Biochemist: The target is a bacterial nicotinamidase-related amidase: MALTTLDPITALIVIDLQSGLMGWPFAHPIGDIVARAAALGAAFRRRGLPVALVNVDGSSPGRTEQAPRQGNPNGNPIGNPFGGPLPEGWTDLIPELDRQPSDIVVTKRTRGAFASTDLESLLRARGVTQVVIAGVATAGGVESTARQAYEAGFNVTLAIDAMTDARPHAHAYSIEHVFPRLGETGSTQAIIDLVERTDAHELA

The starting design is an 81-residue minibinder: MSEEDKKRLAELRAIISRDFDGLHALYLAARKAGKTDSPEYKAAQQAVFDEFMSAAAEYKEISGEDLSFDNVLSRLGFLSN

Structure prediction before any mutation:
Amino acid sequence: MALTTLDPITALIVIDLQSGLMGWPFAHPIGDIVARAAALGAAFRRRGLPVALVNVDGSSPGRTEQAPRQGNPNGNPIGNPFGGPLPEGWTDLIPELDRQPSDIVVTKRTRGAFASTDLESLLRARGVTQVVIAGVATAGGVESTARQAYEAGFNVTLAIDAMTDARPHAHAYSIEHVFPRLGETGSTQAIIDLVERTDAHELA
Amino acid sequence: MSEEDKKRLAELRAIISRDFDGLHALYLAARKAGKTDSPEYKAAQQAVFDEFMSAAAEYKEISGEDLSFDNVLSRLGFLSN
Repeated sequence: MALTTLDPITALIVIDLQSGLMGWPFAHPIGDIVARAAALGAAFRRRGLPVALVNVDGSSPGRTEQAPRQGNPNGNPIGNPFGGPLPEGWTDLIPELDRQPSDIVVTKRTRGAFASTDLESLLRARGVTQVVIAGVATAGGVESTARQAYEAGFNVTLAIDAMTDARPHAHAYSIEHVFPRLGETGSTQAIIDLVERTDAHELA
Repeated sequence: MSEEDKKRLAELRAIISRDFDGLHALYLAARKAGKTDSPEYKAAQQAVFDEFMSAAAEYKEISGEDLSFDNVLSRLGFLSN
């Protein structure tokens, strides 16, 4: 209910809707998340607004309690965690996103989409002051990207019905306790309505 | 670590690795067939995932290394720790 407006030059960022992640069980039907992210993409493109499609091919840098032997501190591409290459096409963006030549495409090497990429520079070059974020996982790459965008001075909007996580409690926690402190939350349809209403105002 | 433990860890790691690749292969086959929402695909996905998690739990019991779903995806930069 906190969604108010979109800046004139707002970009959509879609996090990690890639082939290798689609086969894992998520808290919500992944087909619905994909459909909503694609609808956002189509609406943004119809208005000439930037769409950034992000995949991941890397790992968090340092050691953690859950990854005590983490060996990729520079965010270099990481192969199959069990040896050998990742399966063919694992990092490919799914075709449902309808990638266009005008889309920004970046590969992140860390949880957030900004820290290991040129994404901020690419958005600033296009005059972007606000980002809408969708994709997976809510409390992982989505939240990390939202935090990085907030720290970089963007207005942030989370499309909360166009994101999911494997962990339903983590998804709920991010929406209830994290996202309101980073920006505004809204549904896919409410965001699309705002995108399309801007043109209606201009015509009136 | 005993020689028996080393053999079991190698077997478990092979199962986990196969199932990691298998989840992707199942998705690709279902997508090609237009059946990613089908009960048959979801059941197959769940069976592979359950085998993966069962093998990961035994692997952790013997080795102390957590190769569960959450930890593998965290190593790939997808999930938070």

Where do they meet?

Structural biologist: Mostly on the target's loops. The binder's three helices gather around target Trp24, Phe82 and Trp90, while its tail reaches toward target Leu21, Arg111 and Arg167. All structures and binding effects here are computed estimates that only experiments could confirm.

Biochemist: With that design as the parent, what about methionine in place of Tyr27, plus phenylalanine in place of Tyr41?

Structural biologist: Tyr27, in helix 1, rests against target Met22 and Gly23, which Tyr41 in helix 2 only grazes. The pair is predicted to be strongly deleterious. Methionine keeps both contacts, but phenylalanine has no steady partner, and binder Arg31 leaves target Pro95. The tyrosines may help position this edge of the binder, though their roles aren't separated here.

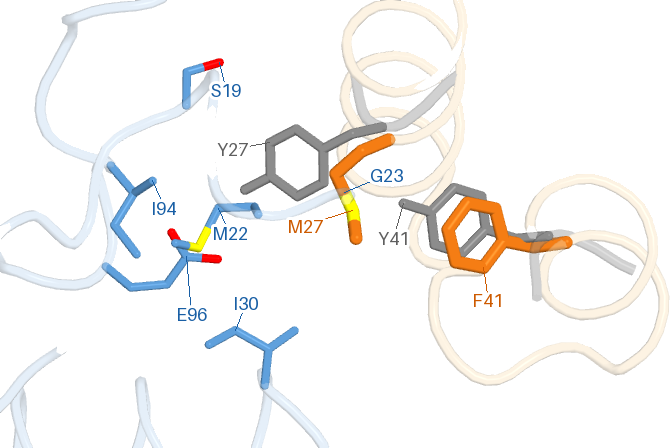
Methionine in place of Tyr27 and phenylalanine in place of Tyr41, near target Met22 and Gly23, with old side chains gray, new ones orange and target residues blue. Each close-up shows one of several predicted models, with close polar atoms joined by dashes; the text follows the consensus of the predictions, so the two can differ.

Biochemist: And arginine in place of Phe78?

Structural biologist: This tail residue sits among target Asp16, Leu21, Phe26, Val136 and Ala137, with a backbone hydrogen bond to Gly141. The swap is predicted to be neutral, so the parent stays. Arginine finds no lasting contact, and the contacts don't explain why leaving that largely hydrophobic pocket costs so little.

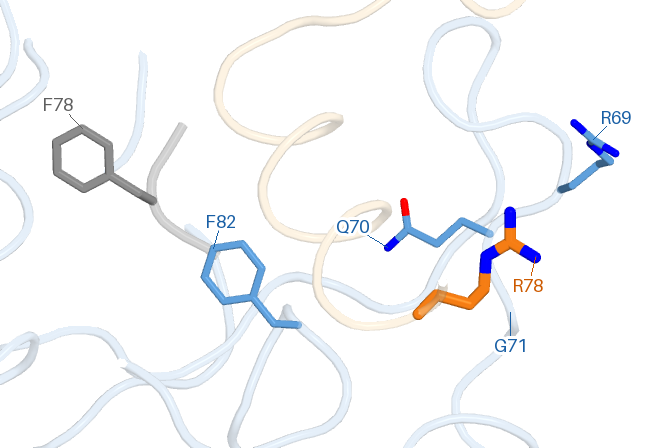
Arginine in place of Phe78, with target Arg69, Gln70 and Phe82.

Biochemist: What does glutamine in place of Phe69 do?

Structural biologist: Phe69, in helix 3, lies against target Trp24 and Ala166. Glutamine is predicted to stabilize the complex, and this variant becomes the parent. It only brushes target Gln66, but binder Ile16 gains target Pro81, and binder Tyr59 gains target Phe82. A flexible polar side chain may let the helices settle better than the ring does.

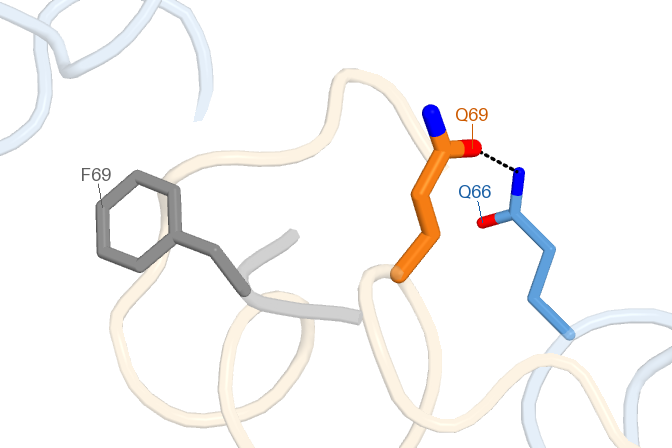
Glutamine in place of Phe69, with target Gln66.

Biochemist: How about glutamate in place of Leu79?

Structural biologist: In this parent, that tail leucine skims target Arg111, Ala139 and Gly140. The predicted effect is neutral, and leucine stays. Glutamate hardly reaches target Arg167, so the opposite charges probably never pair closely enough to help.

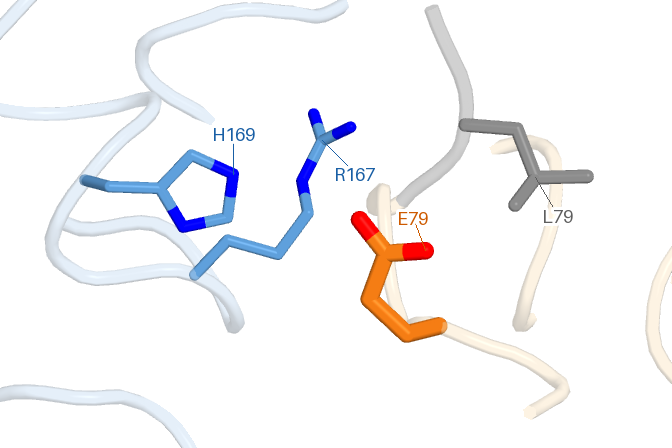
Glutamate in place of Leu79, with target Arg167 and His169.

Biochemist: And a charge reversal, arginine in place of Glu65?

Structural biologist: Glu65, in the loop before helix 3, forms a salt bridge with target Arg69. Reversing it is predicted to be neutral, leaving the parent unchanged. The new arginine hydrogen-bonds to the backbone of target Pro81, perhaps making up for the lost bridge.

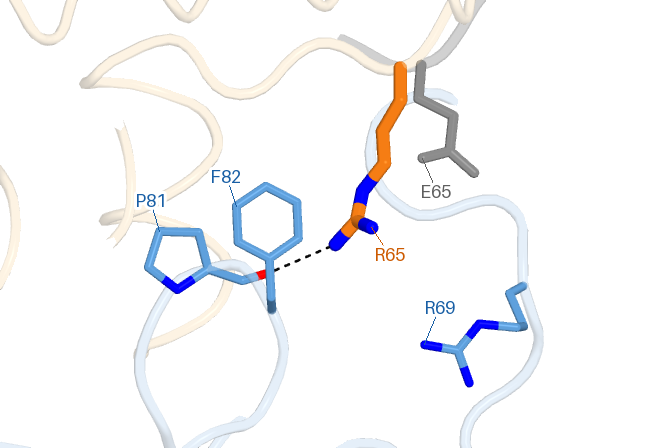
Arginine in place of Glu65, with target Arg69, Pro81 and Phe82.

Biochemist: Back in helix 3, what about arginine in place of Gln69?

Structural biologist: Glutamine has just that faint contact with target Gln66. Arginine is predicted to be beneficial and is carried forward. It lies against target Trp24 and Ala166, and the binder shifts, with its Arg13 bonding to the backbone of target Pro81. Arginine's long hydrocarbon stem plausibly covers this patch while its charged tip stays hydrated, a combination phenylalanine cannot offer.

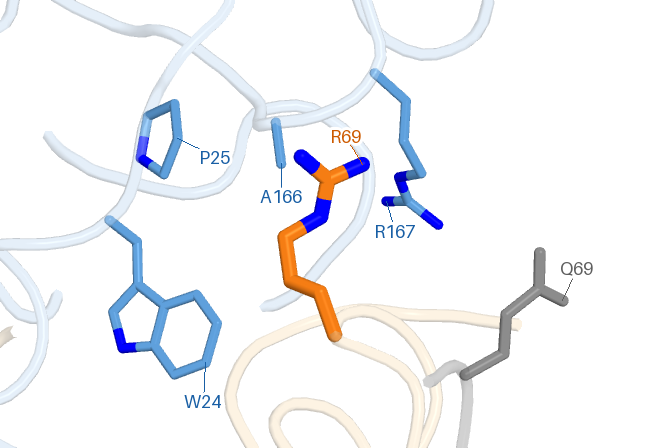
Arginine in place of Gln69, with target Trp24 and Ala166.

Biochemist: Suppose we have serine in place of Leu23 and glutamate in place of Gly77?

Structural biologist: Leu23, in helix 1, touches target Trp24, while the backbone of Gly77, in the tail, bonds to target Gly58 and Lys108. Together the swaps are predicted to destabilize the complex greatly. Serine merely grazes target Gly23, glutamate pairs with target Arg167, and the binder shifts, taking its Phe20 off Trp24. The salt bridge apparently cannot offset lost hydrophobic cover and backbone bonds, though either swap could dominate.

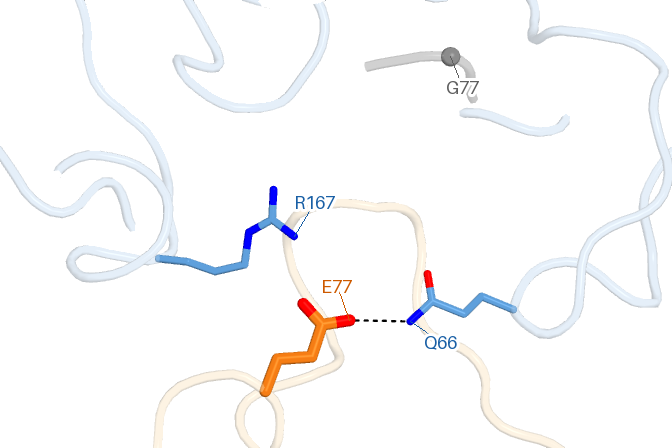
Glutamate in place of Gly77, with target Gln66 and Arg167.

Biochemist: What about isoleucine in place of Phe52, with tyrosine in place of Phe78?

Structural biologist: Phe52, in helix 2, meets target Trp24, and Phe78 fills the pocket by target Leu21. This variant is predicted to be strongly deleterious. Neither new residue holds a contact, and the binder docks differently. Losing the ring beside Trp24 could be responsible, as could bringing a hydroxyl to the pocket.

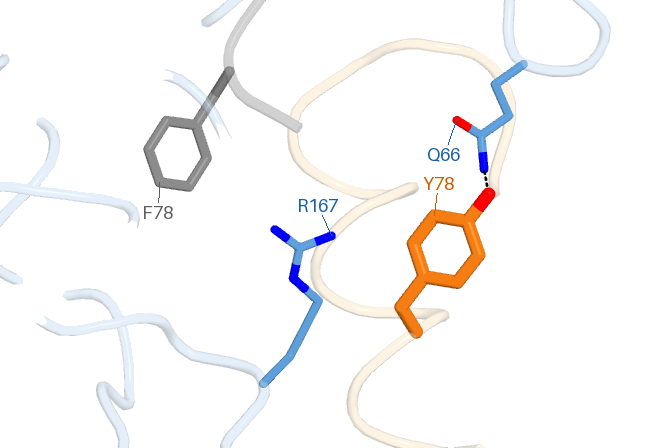
Tyrosine in place of Phe78, with target Gln66 and Arg167.

Biochemist: And asparagine in place of Gly77, on its own?

Structural biologist: Glycine supplies those backbone bonds to target Gly58 and Lys108. Replacing it is predicted to destabilize the complex. Asparagine hydrogen-bonds to target Arg111 instead, and as the binder shifts, its Ser17 and Phe20 lose target Phe82. Glycine probably permits a close approach or backbone turn that side chains hinder.

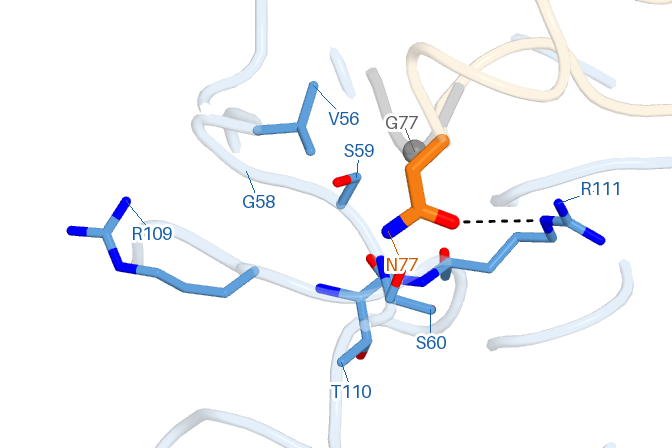
Asparagine in place of Gly77, with target Gly58, Ser59 and Arg111.

Biochemist: How do methionine in place of Arg31 and lysine in place of Ser80 fare?

Structural biologist: Arg31, in helix 1, leans on target Pro95. Ser80, in the tail, bonds to the backbone of target Ala139 and, through its own backbone, to target Arg167. The combination is predicted to be deleterious. Methionine retains Pro95, while lysine keeps Arg167 and trades Ala139 for a salt bridge with target Glu143. Nearby target arginines may disfavor another positive charge, or position 31 may prefer a polar residue.

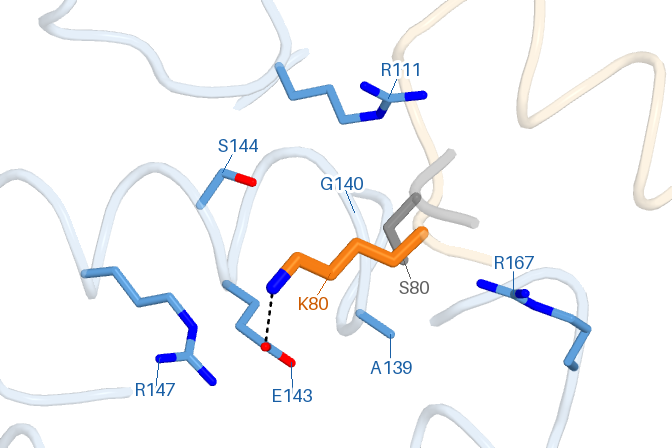
Lysine in place of Ser80, with target Ala139, Glu143 and Arg167.

Biochemist: What happens with leucine in place of Tyr41?

Structural biologist: That tyrosine makes only glancing contact with target Met22 and Gly23. Leucine is predicted to destabilize the complex. It has no steady target partner, and despite some new contacts elsewhere, binder Tyr27 loses Gly23 and binder Gln45 loses its hydrogen bond to that residue's backbone. Tyr41 may therefore work by bracing its neighbors.

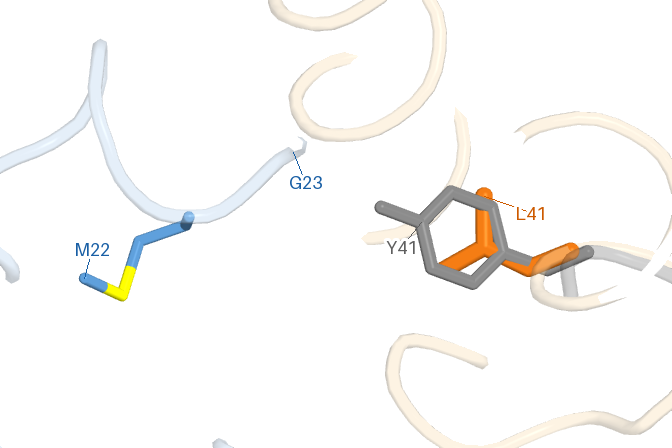
Leucine in place of Tyr41, with target Met22 and Gly23.

Biochemist: And tyrosine in place of the binder's Arg69, with leucine in place of Arg75?

Structural biologist: Both are in helix 3, where Arg69 covers target Trp24 and Ala166, and the backbone of Arg75 bonds to target Ser59. The pair is predicted to be deleterious. Tyrosine keeps only Trp24, leucine touches target Gln70, and binder Gly77 loses its bond to target Lys108. The helix and tail seem less well seated, though neither swap can be singled out.

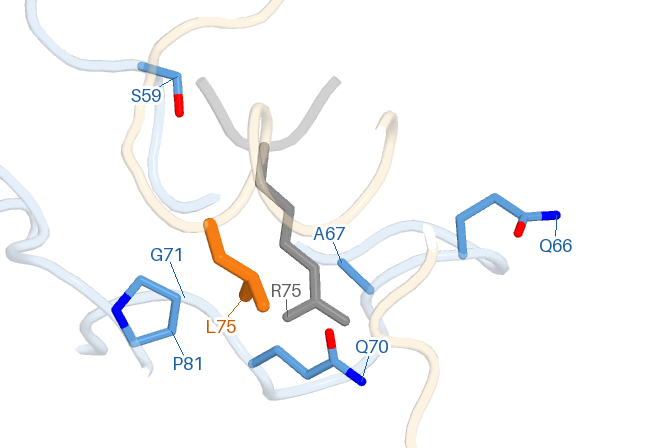
Leucine in place of Arg75, with target Ser59 and Gln70.

Biochemist: What about alanine in place of Phe52?

Structural biologist: The ring's one partner in this parent is target Trp24. The swap is predicted to destabilize the complex severely. Alanine makes no steady contact, and binder Phe78 slips from target Phe26, Val136 and Ala137 toward Val56. Phe52 likely both covers Trp24 and supports the wider interface, which would also fit the isoleucine variant.

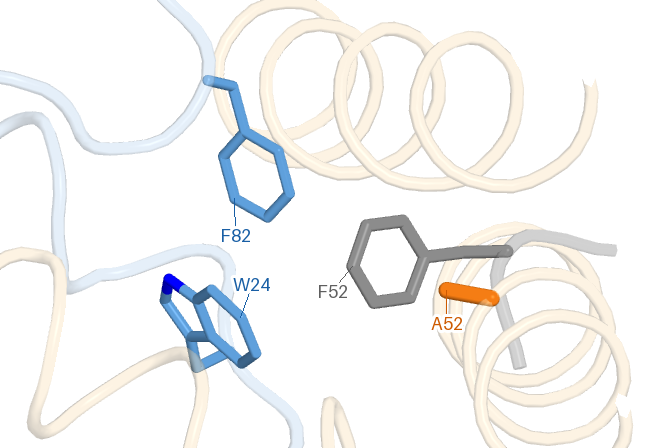
Alanine in place of Phe52, with target Trp24 and Phe82.

Biochemist: Then tyrosine in place of Arg75, together with isoleucine in place of Gly77?

Structural biologist: The parent's backbone here bonds to target Ser59, Gly58 and Lys108. These swaps are predicted to be deleterious. Tyrosine lies against target Val56, Ser59, Thr110 and Arg111, while isoleucine takes over target Trp24 and Ala166 from binder Arg69 as the pose shifts. Losing glycine is a plausible cause, given the asparagine variant, but tyrosine may contribute.

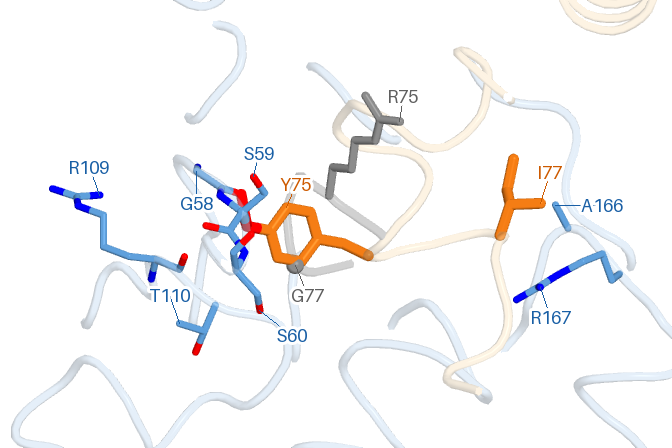
Tyrosine in place of Arg75 and isoleucine in place of Gly77, with target Ser59, Thr110 and Ala166.

Biochemist: How about leucine in place of Ile16 and glutamine in place of Arg75?

Structural biologist: Ile16, in helix 1, contacts target Phe82, and Arg75 has its backbone bond to target Ser59. This variant is predicted to be neutral and isn't carried forward. Both contacts survive, and glutamine adds target Ala67 and a bond to the backbone of target Gln66. Similar hydrophobic bulk and a preserved backbone bond may be enough here.

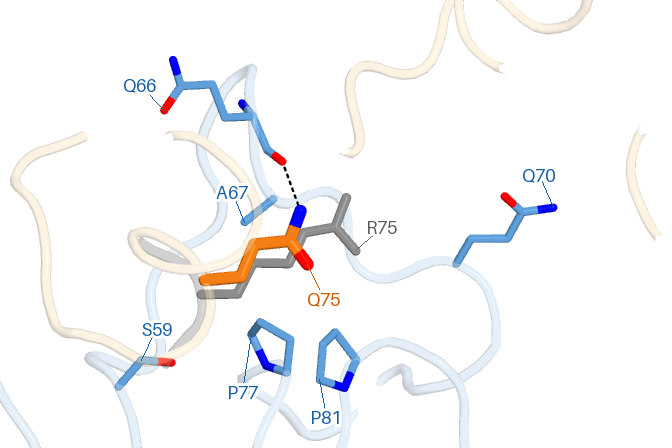
Glutamine in place of Arg75, with target Ser59, Gln66 and Ala67.

Biochemist: And proline in place of the binder's Arg69?

Structural biologist: Arginine spans target Trp24 and Ala166. Proline is predicted to destabilize the complex. It reaches only Trp24, and binder Asn71 moves its hydrogen bond from the side chain of target Gln66 to the backbone. Proline is probably too short and rigid to cover the patch.

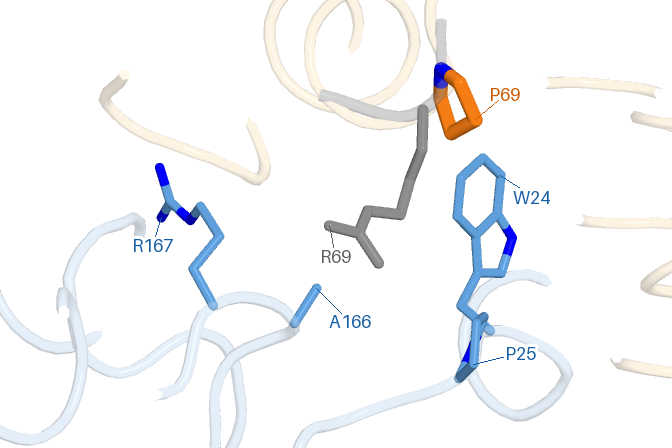
Proline in place of binder Arg69, with target Trp24 and Ala166.

Biochemist: What does threonine in place of Asn71 do?

Structural biologist: Asn71, in helix 3, touches target Gln66 and hydrogen-bonds to it. The swap is predicted to be neutral, so asparagine remains. Threonine keeps the contact without the bond, suggesting that the bond adds little, perhaps because water competes for it.

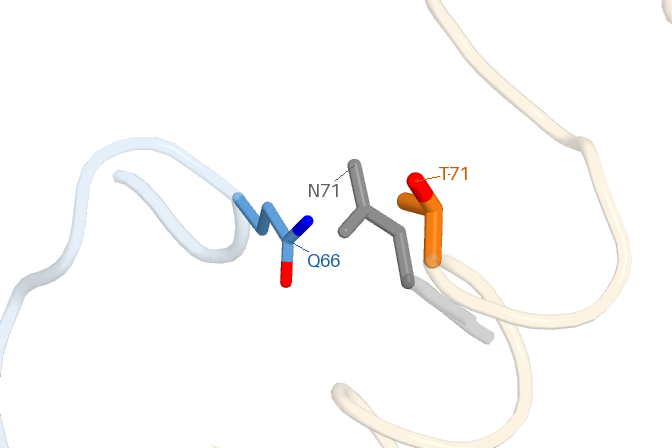
Threonine in place of Asn71, with target Gln66.

Biochemist: And histidine in place of Arg31, with valine in place of Phe78?

Structural biologist: Arg31 rests on target Pro95, and Phe78 occupies the pocket by target Leu21. The pair is predicted to be beneficial and becomes the parent. Histidine keeps Pro95 and adds packing and a hydrogen bond with target Glu96. Valine retains only Leu21 and the backbone bond to target Gly141, while binder Leu79 gains target Ala166. The benefit could come from histidine's bond, a better-seated tail, or both.

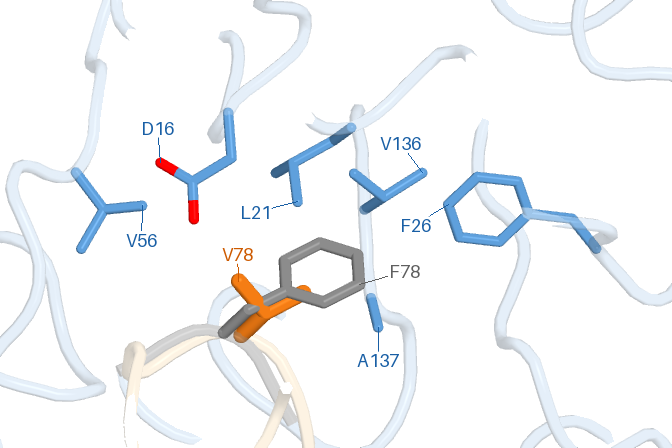
Valine in place of Phe78, with target Leu21, Phe26 and Val136.

Biochemist: Which design comes out best overall?

Structural biologist: That one, with histidine in place of Arg31, arginine in place of Phe69 and valine in place of Phe78. Together they are predicted to stabilize the complex greatly relative to the start, and the interface is modelled with confidence.

Its sequence is: MSEEDKKRLAELRAIISRDFDGLHALYLAAHKAGKTDSPEYKAAQQAVFDEFMSAAAEYKEISGEDLSRDNVLSRLGVLSN

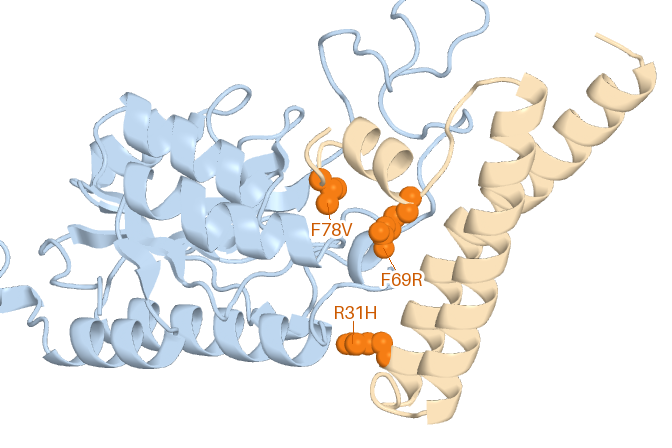
The final complex, with the target pale blue, the binder pale orange and side chains that differ from the start as orange spheres.

Biochemist: So what does this target want from a binder?

Structural biologist: The predictions favor hydrophobic cover around target Trp24, supplied by binder Phe20, Leu23, Phe49, Phe52 and Leu73, with the clearest evidence for a large ring at 52. Binder Ile16, Phe20 and Leu76 extend that cover over target Phe82 and Trp90. At binder position 69, long, flexible arginine does best of the residues tried. Tyrosine is favored at 41 despite its slight contact, and possibly at 27.

In the tail, the predictions favor glycine at 77 and backbone hydrogen bonds to target Lys108, Gly141 and Arg167. Binder position 78 needn't be aromatic, since valine does well there alongside histidine at 31. They argue against shrinking Phe52, putting proline at 69 or adding a side chain at 77, and against counting on a new salt bridge to repay lost packing or backbone bonds.